Fitting an antibody to ribonuclease P protein component 1

How can a binder grip a surface where acidic, basic and oily side chains lie close together? It must cover the oily parts while compensating polar groups for the water they lose. That problem faces an antibody Fv directed at ribonuclease P protein component 1 from Nitrososphaerota. All structures here are computed, so every effect on binding is a prediction rather than a measurement.

Target sequence: MTSPENVLVHEIIGLDAKIVESTDPTLEGVSGSIVFETKNMISIRSDLDSSVKQIAKRAAKKIEIKTHFGVCFISGSSLIGRPEDRISRLNN

Starting antibody: VH: QVQLQQPGAELVKPGASVKMSCKASGYTETNYLDTWVKQRPGQGLEWIGDIESNTGKTNYNEKFKSKATLTVDTSSSTAYMQLRSLTSEDSAVYYCARRGGISFSTGSLSLYWGQGTSVTVSS VL: DIVLTQSPVSLAVSLGQRATISCRASESLDKNGTEVMYWYQQKPGQAPKLLIYRASNLASGIPARFSGSGSRTDFTLTIHPVEADDVATYYCQQTNNGLNTFGGGTKLEIK

The two are predicted to dock like this:
């Protein structure tokens, strides 16, 4: 189960997200469900028109993510890599 | 409170064009989708198309691609639809609706409707 | 285009009873567990009012006696218990791939 405390080490596909700040202004306010993820990208199915928006993780300065147990804010750069690779960066 | 203001009625002649507005007040989101819907008397809802505020990207129902043009002025929070080459088939109520993303704190979808513009095309 | 077929075209339901309205899509609306299906209520002379989004989520301010269910091609709006204020026409809408369609509508009456 994904929570604010573990989002960086979990697969995020299926979670709702909103791009709060971005280096690309046309991506700000993009929100919807995360439908695909690669090392450097996330894809969001837009709440507005159901189109899939591809967002570079490095371009997303602040992402609001709704987890099963709460909402958190993270940077796209902290999501770089797949979940299994992220856990190695975060563990002691 | 958020309101979408549309002109109440337009009386136009066949062959003319009409440009109608949909002005939002109290609306604070910067990325939104403005949708236009047609309803002829006694009939159902028909989607015309929509326009996304951040990008200006439009999607049209193929039936309306040669009939309607959608624009948005983000500085005034106003969407516009122009209908061209009007015929009696265009006599209808035209609604605008503004849709934002889902609020994570409330779980609510942001969606507001105008009251509609009644267009009458008379010879 | 995705065709939405609503049934019945009209129904009459006694106060306090259950109304069930069906919407069938000509192709699946499921995208990774997300159903792009919406339900609206429209009373005469008024704009449509959102009831349900993403097939099953109750919109803000809508009473809990409204509910949505279904997936892929088969969707249902349920009203229980039916009240006099529910006399209206109900529409389903899909937004798959940015191209929208509405169902033909279902008129609800009190018998």
């Amino acid at each position: 189960m994904t929570s604010p405390e573990n989002v960086l080490v979990h697969e995020i596909i299926g979670l709702d997200a909103k791009i709060v700040e971005s280096t690309d202004p046309t991506l700000e306010g993009v929100s919807g469900s995360i439908v695909f993820e690669t090392k450097n990208m996330i894809s969001i199915r837009s709440d507005l028109d159901s189109s899939v928006k591809q967002i570079a993780k490095r371009a997303a300065k602040k992402i609001e993510i709704k987890t099963h147990f709460g909402v958190c804010f993270i940077s796209g750069s902290s999501l770089i890599g797949r979940p299994e690779d992220r856990i190695s960066r975060l563990n002691n | 409170q958020v309101q979408l203001q549309q002109p109440g009625a337009e009386l136009v002649k066949p062959g003319a064009s009409v440009k109608m507005s949909c002005k939002a007040s109290g609306y604070t989101e910067t990325n939104y989708l403005d949708t236009w819907v047609k309803q002829r008397p006694g009939q159902g809802l028909e989607w015309i198309g929509d326009i996304e505020s951040n990008t200006g990207k439009t999607n049209y129902n193929e039936k309306f691609k040669s009939k309607a043009t959608l624009t948005v002025d983000t500085s005034s929070s106003t969407a516009y639809m122009q209908l061209r080459s009007l015929t009696s088939e265009d006599s209808a109520v035209y609604y605008c609706a503004r849709r934002g993303g889902i609020s994570f704190s409330t779980g609510s979808l942001s969606l507001y409707w105008g009251q509609g513009t009644s267009v009458t095309v008379s010879s | 285009d995705i065709v939405l077929t609503q049934s019945p075209v009209s129904l009459a339901v006694s106060l306090g009873q259950r109304a069930t309205i069906s919407c069938r899509a000509s192709e699946s609306l499921d995208k990774n567990g997300t159903e792009v299906m919406y339900w609206y209520q429209q009373k005469p002379g008024q704009a449509p009012k959102l009831l349900i989004y993403r097939a099953s989520n109750l919109a803000s301010g809508i009473p809990a006696r409204f509910s949505g269910s279904g997936s892929r091609t088969d969707f249902t709006l349920t009203i229980h218990p039916v009240e006099a204020d529910d006399v209206a026409t109900y529409y389903c809408q899909q937004t798959n791939n940015g191209l929208n369609t509405f169902g033909g509508g279902t008129k609800l009456e009190i018998k």

The prefixes H: and L: mark the antibody's heavy and light chains, each numbered sequentially. Unprefixed residues belong to the target. Each trial modifies the reference, the best design so far, and is compared with it.

What happens with H:Y32→W, H:I102→H and H:F104→W? The tyrosine in CDR-H1 grazes L48. In CDR-H3, the isoleucine rests against D47 and hydrogen-bonds to it through its own backbone, while the phenylalanine covers D16, A17, K18, E64, I65, K66 and V71. The combination is predicted to be harmful. No reliable pose emerges, so contacts cannot explain why.

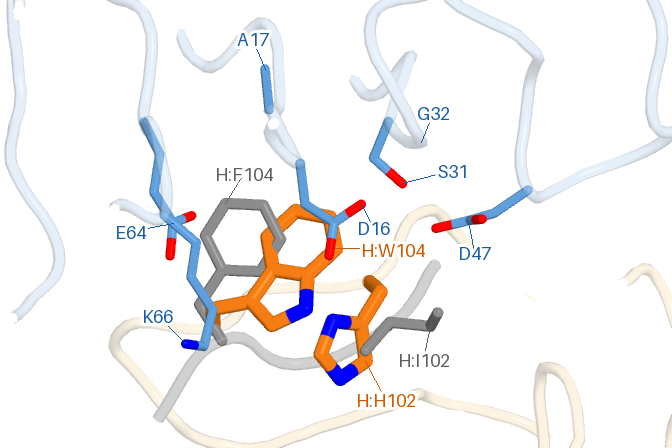
H:F104→W and H:I102→H near D16, A17, D47 and K66, with old side chains gray, new ones orange and target residues blue. Here and below, any dashes link polar atoms that lie close in one sampled model; some don't hold up in repeat predictions, and the text doesn't count them.

How do H:N59→R, H:R99→G and L:N32→A fare? The asparagines brush D49 and V35 respectively, while the CDR-H3 arginine hydrogen-bonds to the backbone of D47 and lies against L48. Binding is predicted to diminish sharply, and the pose is uncertain. Glycine has no side chain to do the arginine's work, which is one possible cause.

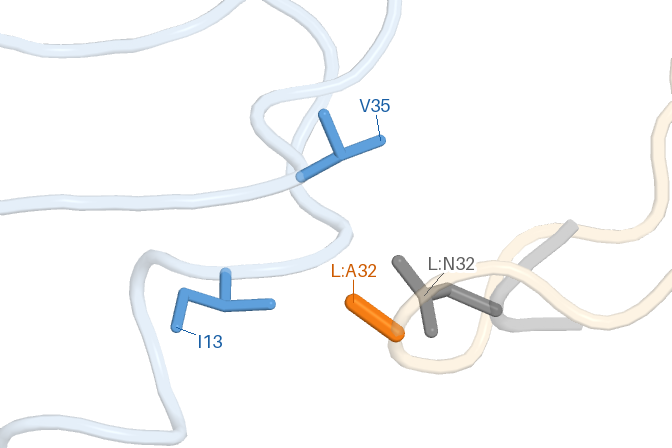
L:N32→A beside I13 and V35.

What about H:R99→H, H:G101→L and L:K31→D? The arginine holds D47 and L48, the glycine skims S31, D47 and L48, and the CDR-L1 lysine leans on R45. This set is predicted to be very harmful and yields no dependable pose. Histidine may lack the reach, or leucine may crowd the loop, but their effects cannot be separated.

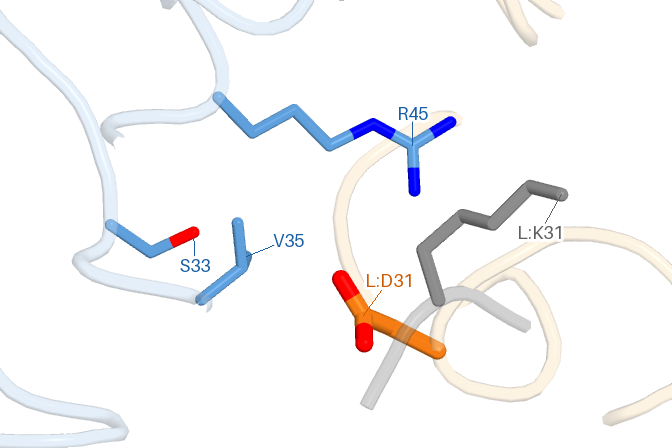
L:K31→D near S33, V35 and R45, with the variant overlaid on the reference pose.

What follows from H:L33→M, H:F104→Q and L:G98→S? The leucine contacts L48 and D49, the phenylalanine covers the patch around A17 and K66, and the CDR-L3 glycine shares a backbone-to-backbone hydrogen bond with D49. Together they are predicted to diminish binding greatly. With no trustworthy pose, loss of the ring or of glycine's flexibility remains a guess at the cause.

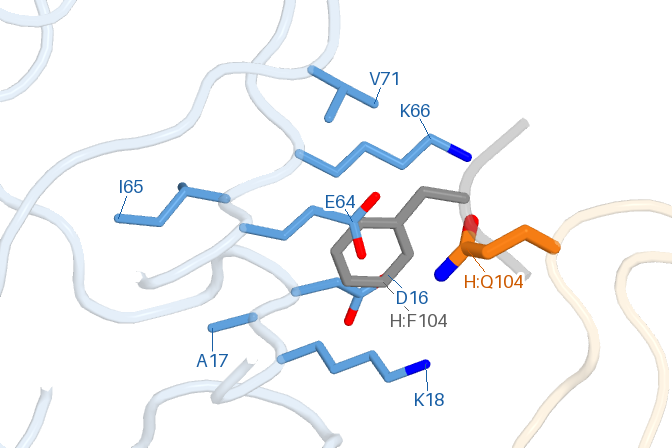
H:F104→Q among D16, A17, K18, E64, I65, K66 and V71.

What does H:F104→W do alone, on the strand residues that phenylalanine covers? It is predicted to be harmless, though no improvement, and is not kept. Tryptophan contacts D16, A17 and K66 and hydrogen-bonds to the backbone of A17, perhaps offsetting its narrower coverage. The first trial's setback therefore probably involves the accompanying replacements.

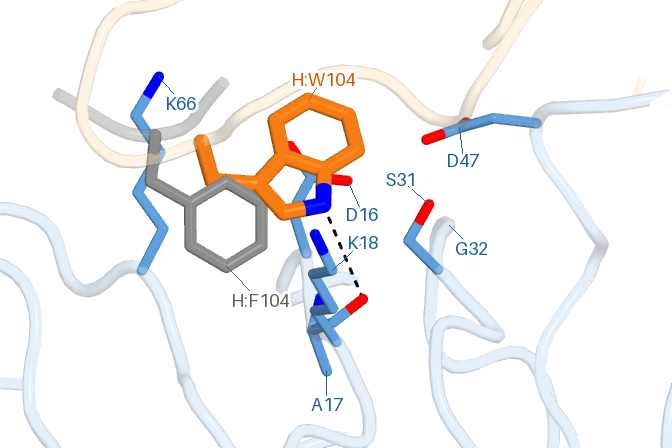
H:F104→W near D16, A17, K18 and K66.

How does the interface take H:Y32→M, H:F104→R and L:R54→K? The tyrosine lightly touches L48, the phenylalanine occupies its strand patch, and the CDR-L2 arginine forms salt bridges with D16 and D47. The change is predicted to be severely harmful, with no settled pose. Burying a charge in place of the ring could be costly, as could shortening the salt-bridging side chain.

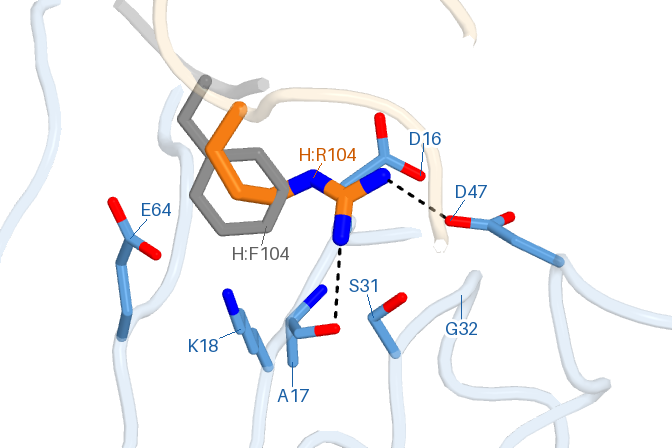
H:F104→R near D16, K18, D47 and E64.

What if the replacements are H:K57→S, H:R99→K and H:F104→L? The CDR-H2 lysine grazes D49 and S51, the arginine engages D47 and L48, and the ring sits by A17 and K66. Binding is predicted to diminish steeply, and no pose is convincing. Keeping charge and oiliness may not be enough when side-chain shapes change.

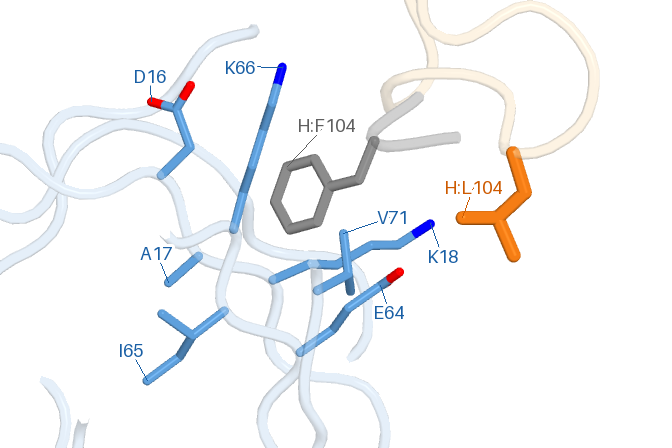
H:F104→L near A17, K18, I65 and K66, with the variant overlaid on the reference pose.

What comes of L:T95→N in CDR-L3, where threonine hydrogen-bonds to S50? It is predicted to boost binding, and this design becomes the reference. Asparagine hydrogen-bonds to the backbone of L48, rests against D49 and bonds to S50 through its own backbone. Elsewhere, L:N32 gains a hydrogen bond to R45, and H:E52 is no longer close to the like-charged D49. The longer side chain plausibly seats this target loop better.

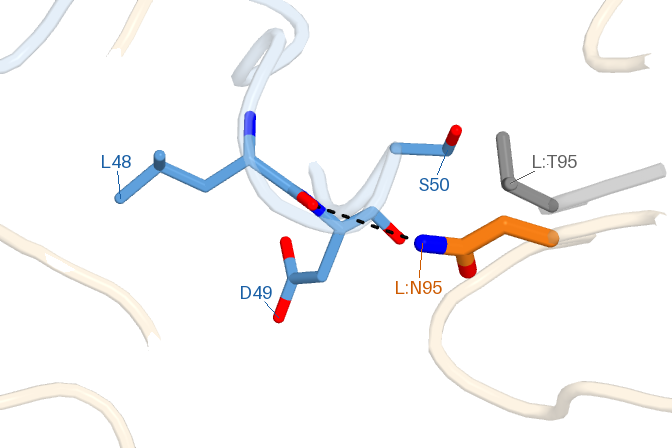
L:T95→N beside L48, D49 and S50.

Where do H:E29→S, L:T34→N and L:N95→S lead? Only the last position has steady contacts, with L48, D49 and S50. The trio is predicted to be very harmful. L:S95 bonds to S50 but gives up L48 and D49, L:N32 loses its bond to R45, and H:E52 approaches D49 again. New hydrogen bonds, including those from L:N34 to S33 and R45, apparently do not compensate. The short serine is a likely contributor, though it is not tested alone.

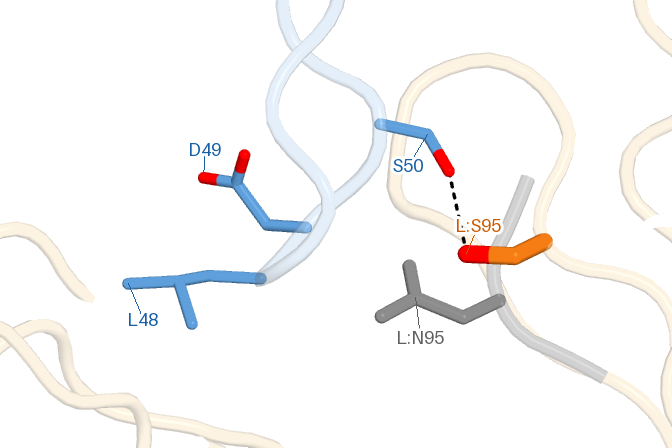
L:N95→S beside L48, D49 and S50.

What is the effect of H:G100→Y, L:K31→M and L:N97→G? The glycine brushes L48, the lysine lies against the like-charged R45, and the asparagine skims R45, D49 and S50. They are predicted to be harmless overall, and the reference stays. H:Y100 still only brushes L48, while L:M31 contacts R45 without a charge. L:G97 gains a backbone bond to D49 as L:G98 loses its own, and H:L33 and H:E52 draw near D49. Gains and losses may cancel.

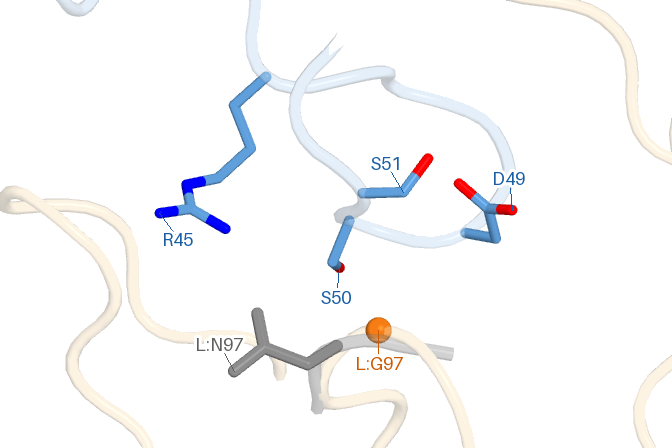
L:N97→G near R45, D49, S50 and S51.

Does L:N97→Q matter, given the asparagine's faint contact with R45, D49 and S50? Predicted binding is essentially unchanged, so the replacement is not retained. The glutamine forms a backbone-to-backbone hydrogen bond with D49. Glycine does so too, suggesting that the side chain matters little here.

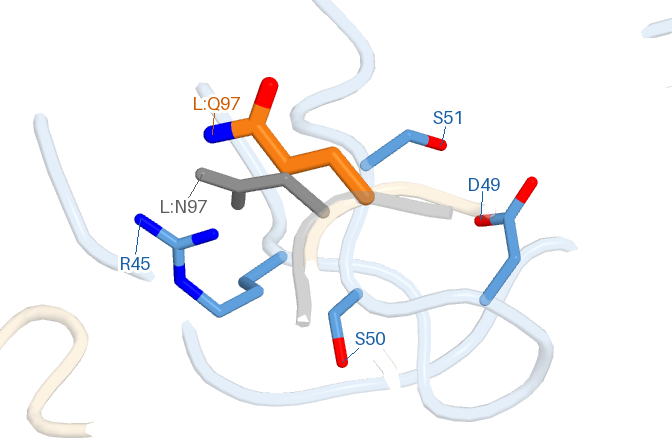
L:N97→Q near R45, D49, S50 and S51.

How do H:Y32→T, H:I102→Q and L:N32→L turn out? The tyrosine grazes L48, the isoleucine's backbone bonds to D47, and the asparagine now contacts V35 and hydrogen-bonds to R45. They are predicted to diminish binding markedly, leaving the pose unresolved. Leucine's side chain cannot hydrogen-bond to R45, but either heavy-chain replacement could also be responsible.

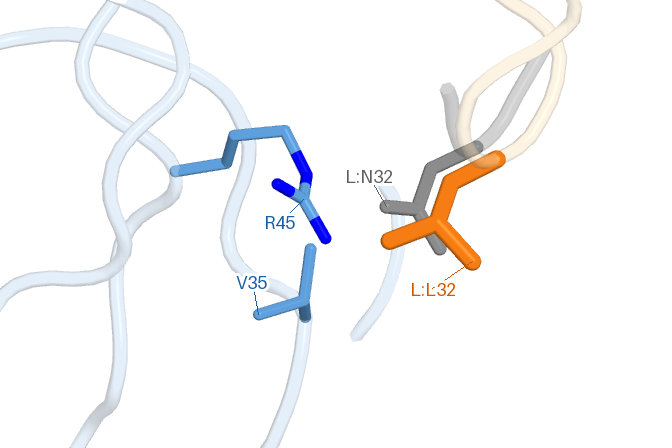
L:N32→L near V35 and R45, with the variant overlaid on the reference pose.

What results from H:T55→S, L:K31→R and L:N100→S? The CDR-H2 threonine lightly touches T26 and K53, the lysine leans on R45, and the CDR-L3 asparagine has no steady target contact. The set is predicted to be helpful, and all three enter the reference. Contacts stay much the same and do not explain the gain. Arginines can stack their flat ends despite like charge, so L:R31 may suit R45, but no replacement can be credited individually.

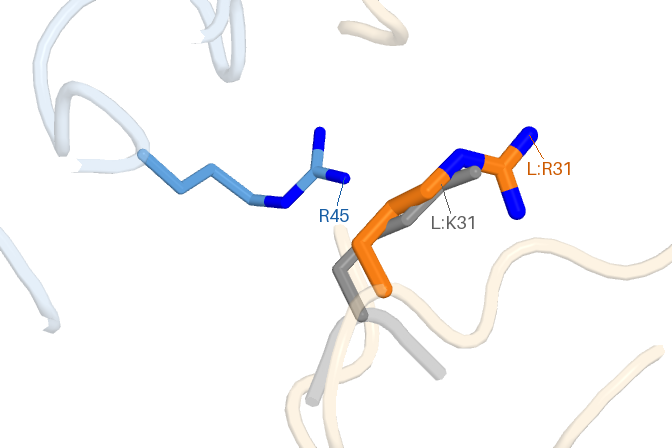
L:K31→R beside R45.

What about L:N95→Y, where asparagine bonds to L48 and S50 and rests against D49? It is predicted to be harmless but brings no advantage, so asparagine stays. Tyrosine loses the bond to L48 while keeping the D49 contact and its own backbone bond to S50. Reaching D49, which neither threonine nor serine does, may thus matter more than bonding to L48.

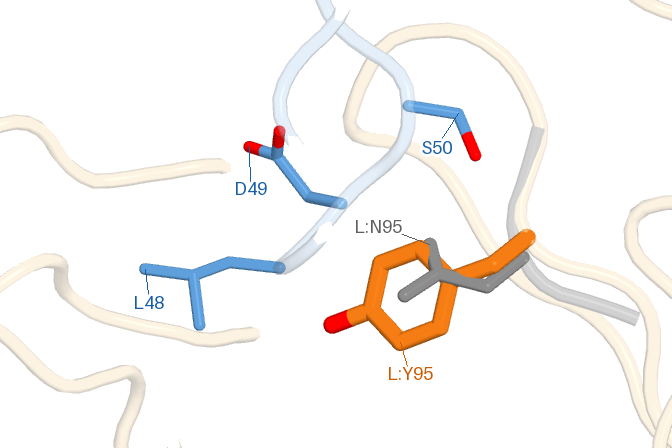
L:N95→Y beside L48, D49 and S50.

How does the design respond to H:N31→M, H:F104→W and L:G98→N? The CDR-H1 asparagine touches G29, the phenylalanine covers its patch and bonds to K66 through its backbone, and the glycine pairs backbones with D49. This is predicted to be strongly harmful. Methionine adds contacts with V30 and L48, and tryptophan holds the patch without the K66 bond. L:N98 loses the D49 bond, L:R31 leaves R45, H:I102 no longer rests on D47, and H:E52 nears D49. Since tryptophan alone is tolerated in the starting design, suspicion falls on a disturbed CDR-L3 backbone, although that is unproven.

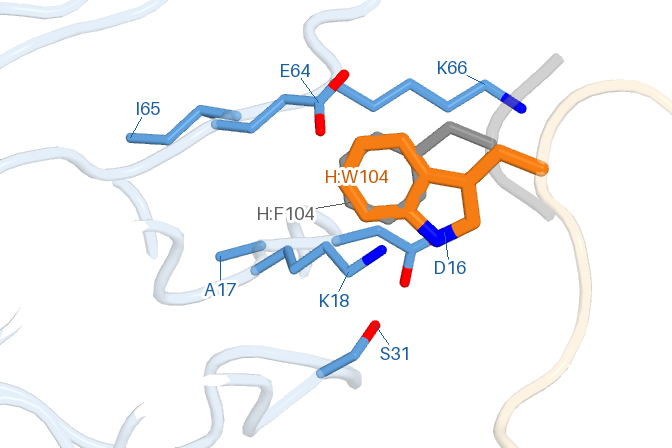
H:F104→W near D16, A17, K18, E64 and K66.

The best design overall carries H:T55→S, L:K31→R, L:T95→N and L:N100→S. It is predicted to bind far better than the start, with moderate confidence in the modelled interface.

Final antibody: VH: QVQLQQPGAELVKPGASVKMSCKASGYTETNYLDTWVKQRPGQGLEWIGDIESNSGKTNYNEKFKSKATLTVDTSSSTAYMQLRSLTSEDSAVYYCARRGGISFSTGSLSLYWGQGTSVTVSS VL: DIVLTQSPVSLAVSLGQRATISCRASESLDRNGTEVMYWYQQKPGQAPKLLIYRASNLASGIPARFSGSGSRTDFTLTIHPVEADDVATYYCQQNNNGLSTFGGGTKLEIK

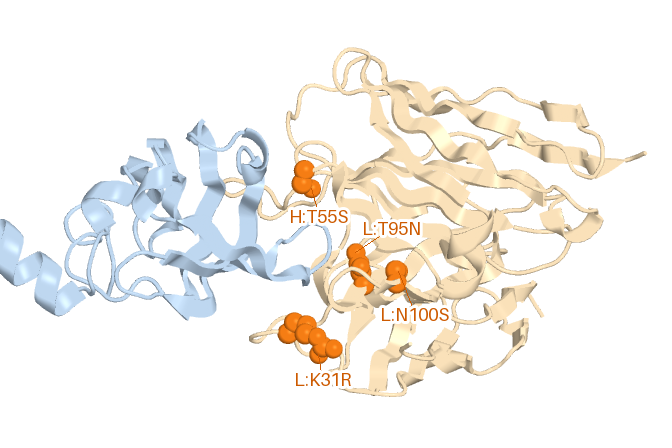
The whole final complex, with the target pale blue, the antibody pale orange and side chains that differ from the start as orange spheres.

The predictions favor a binder that grips the target loop from D47 to S50, largely through hydrogen bonds involving backbone atoms. H:R99 and H:I102 hold one end, while L:N95 and the backbones of L:N97 and L:G98 hold the other. The best-isolated gain comes from L:N95, where a side chain long enough to reach D49 seems preferred. An aromatic ring at H:104 suits the neighboring strands. Around these, the model pairs H:E52 with K53, H:N54 with T26 and E28, and L:R31 and L:N32 with R45.

The predictions argue against a short side chain at L:95, a nonaromatic one at H:104, and replacing H:R99, H:I102, L:N32 or L:G98. Most of these cautions rest on combined replacements, so they mark risks without establishing individual causes.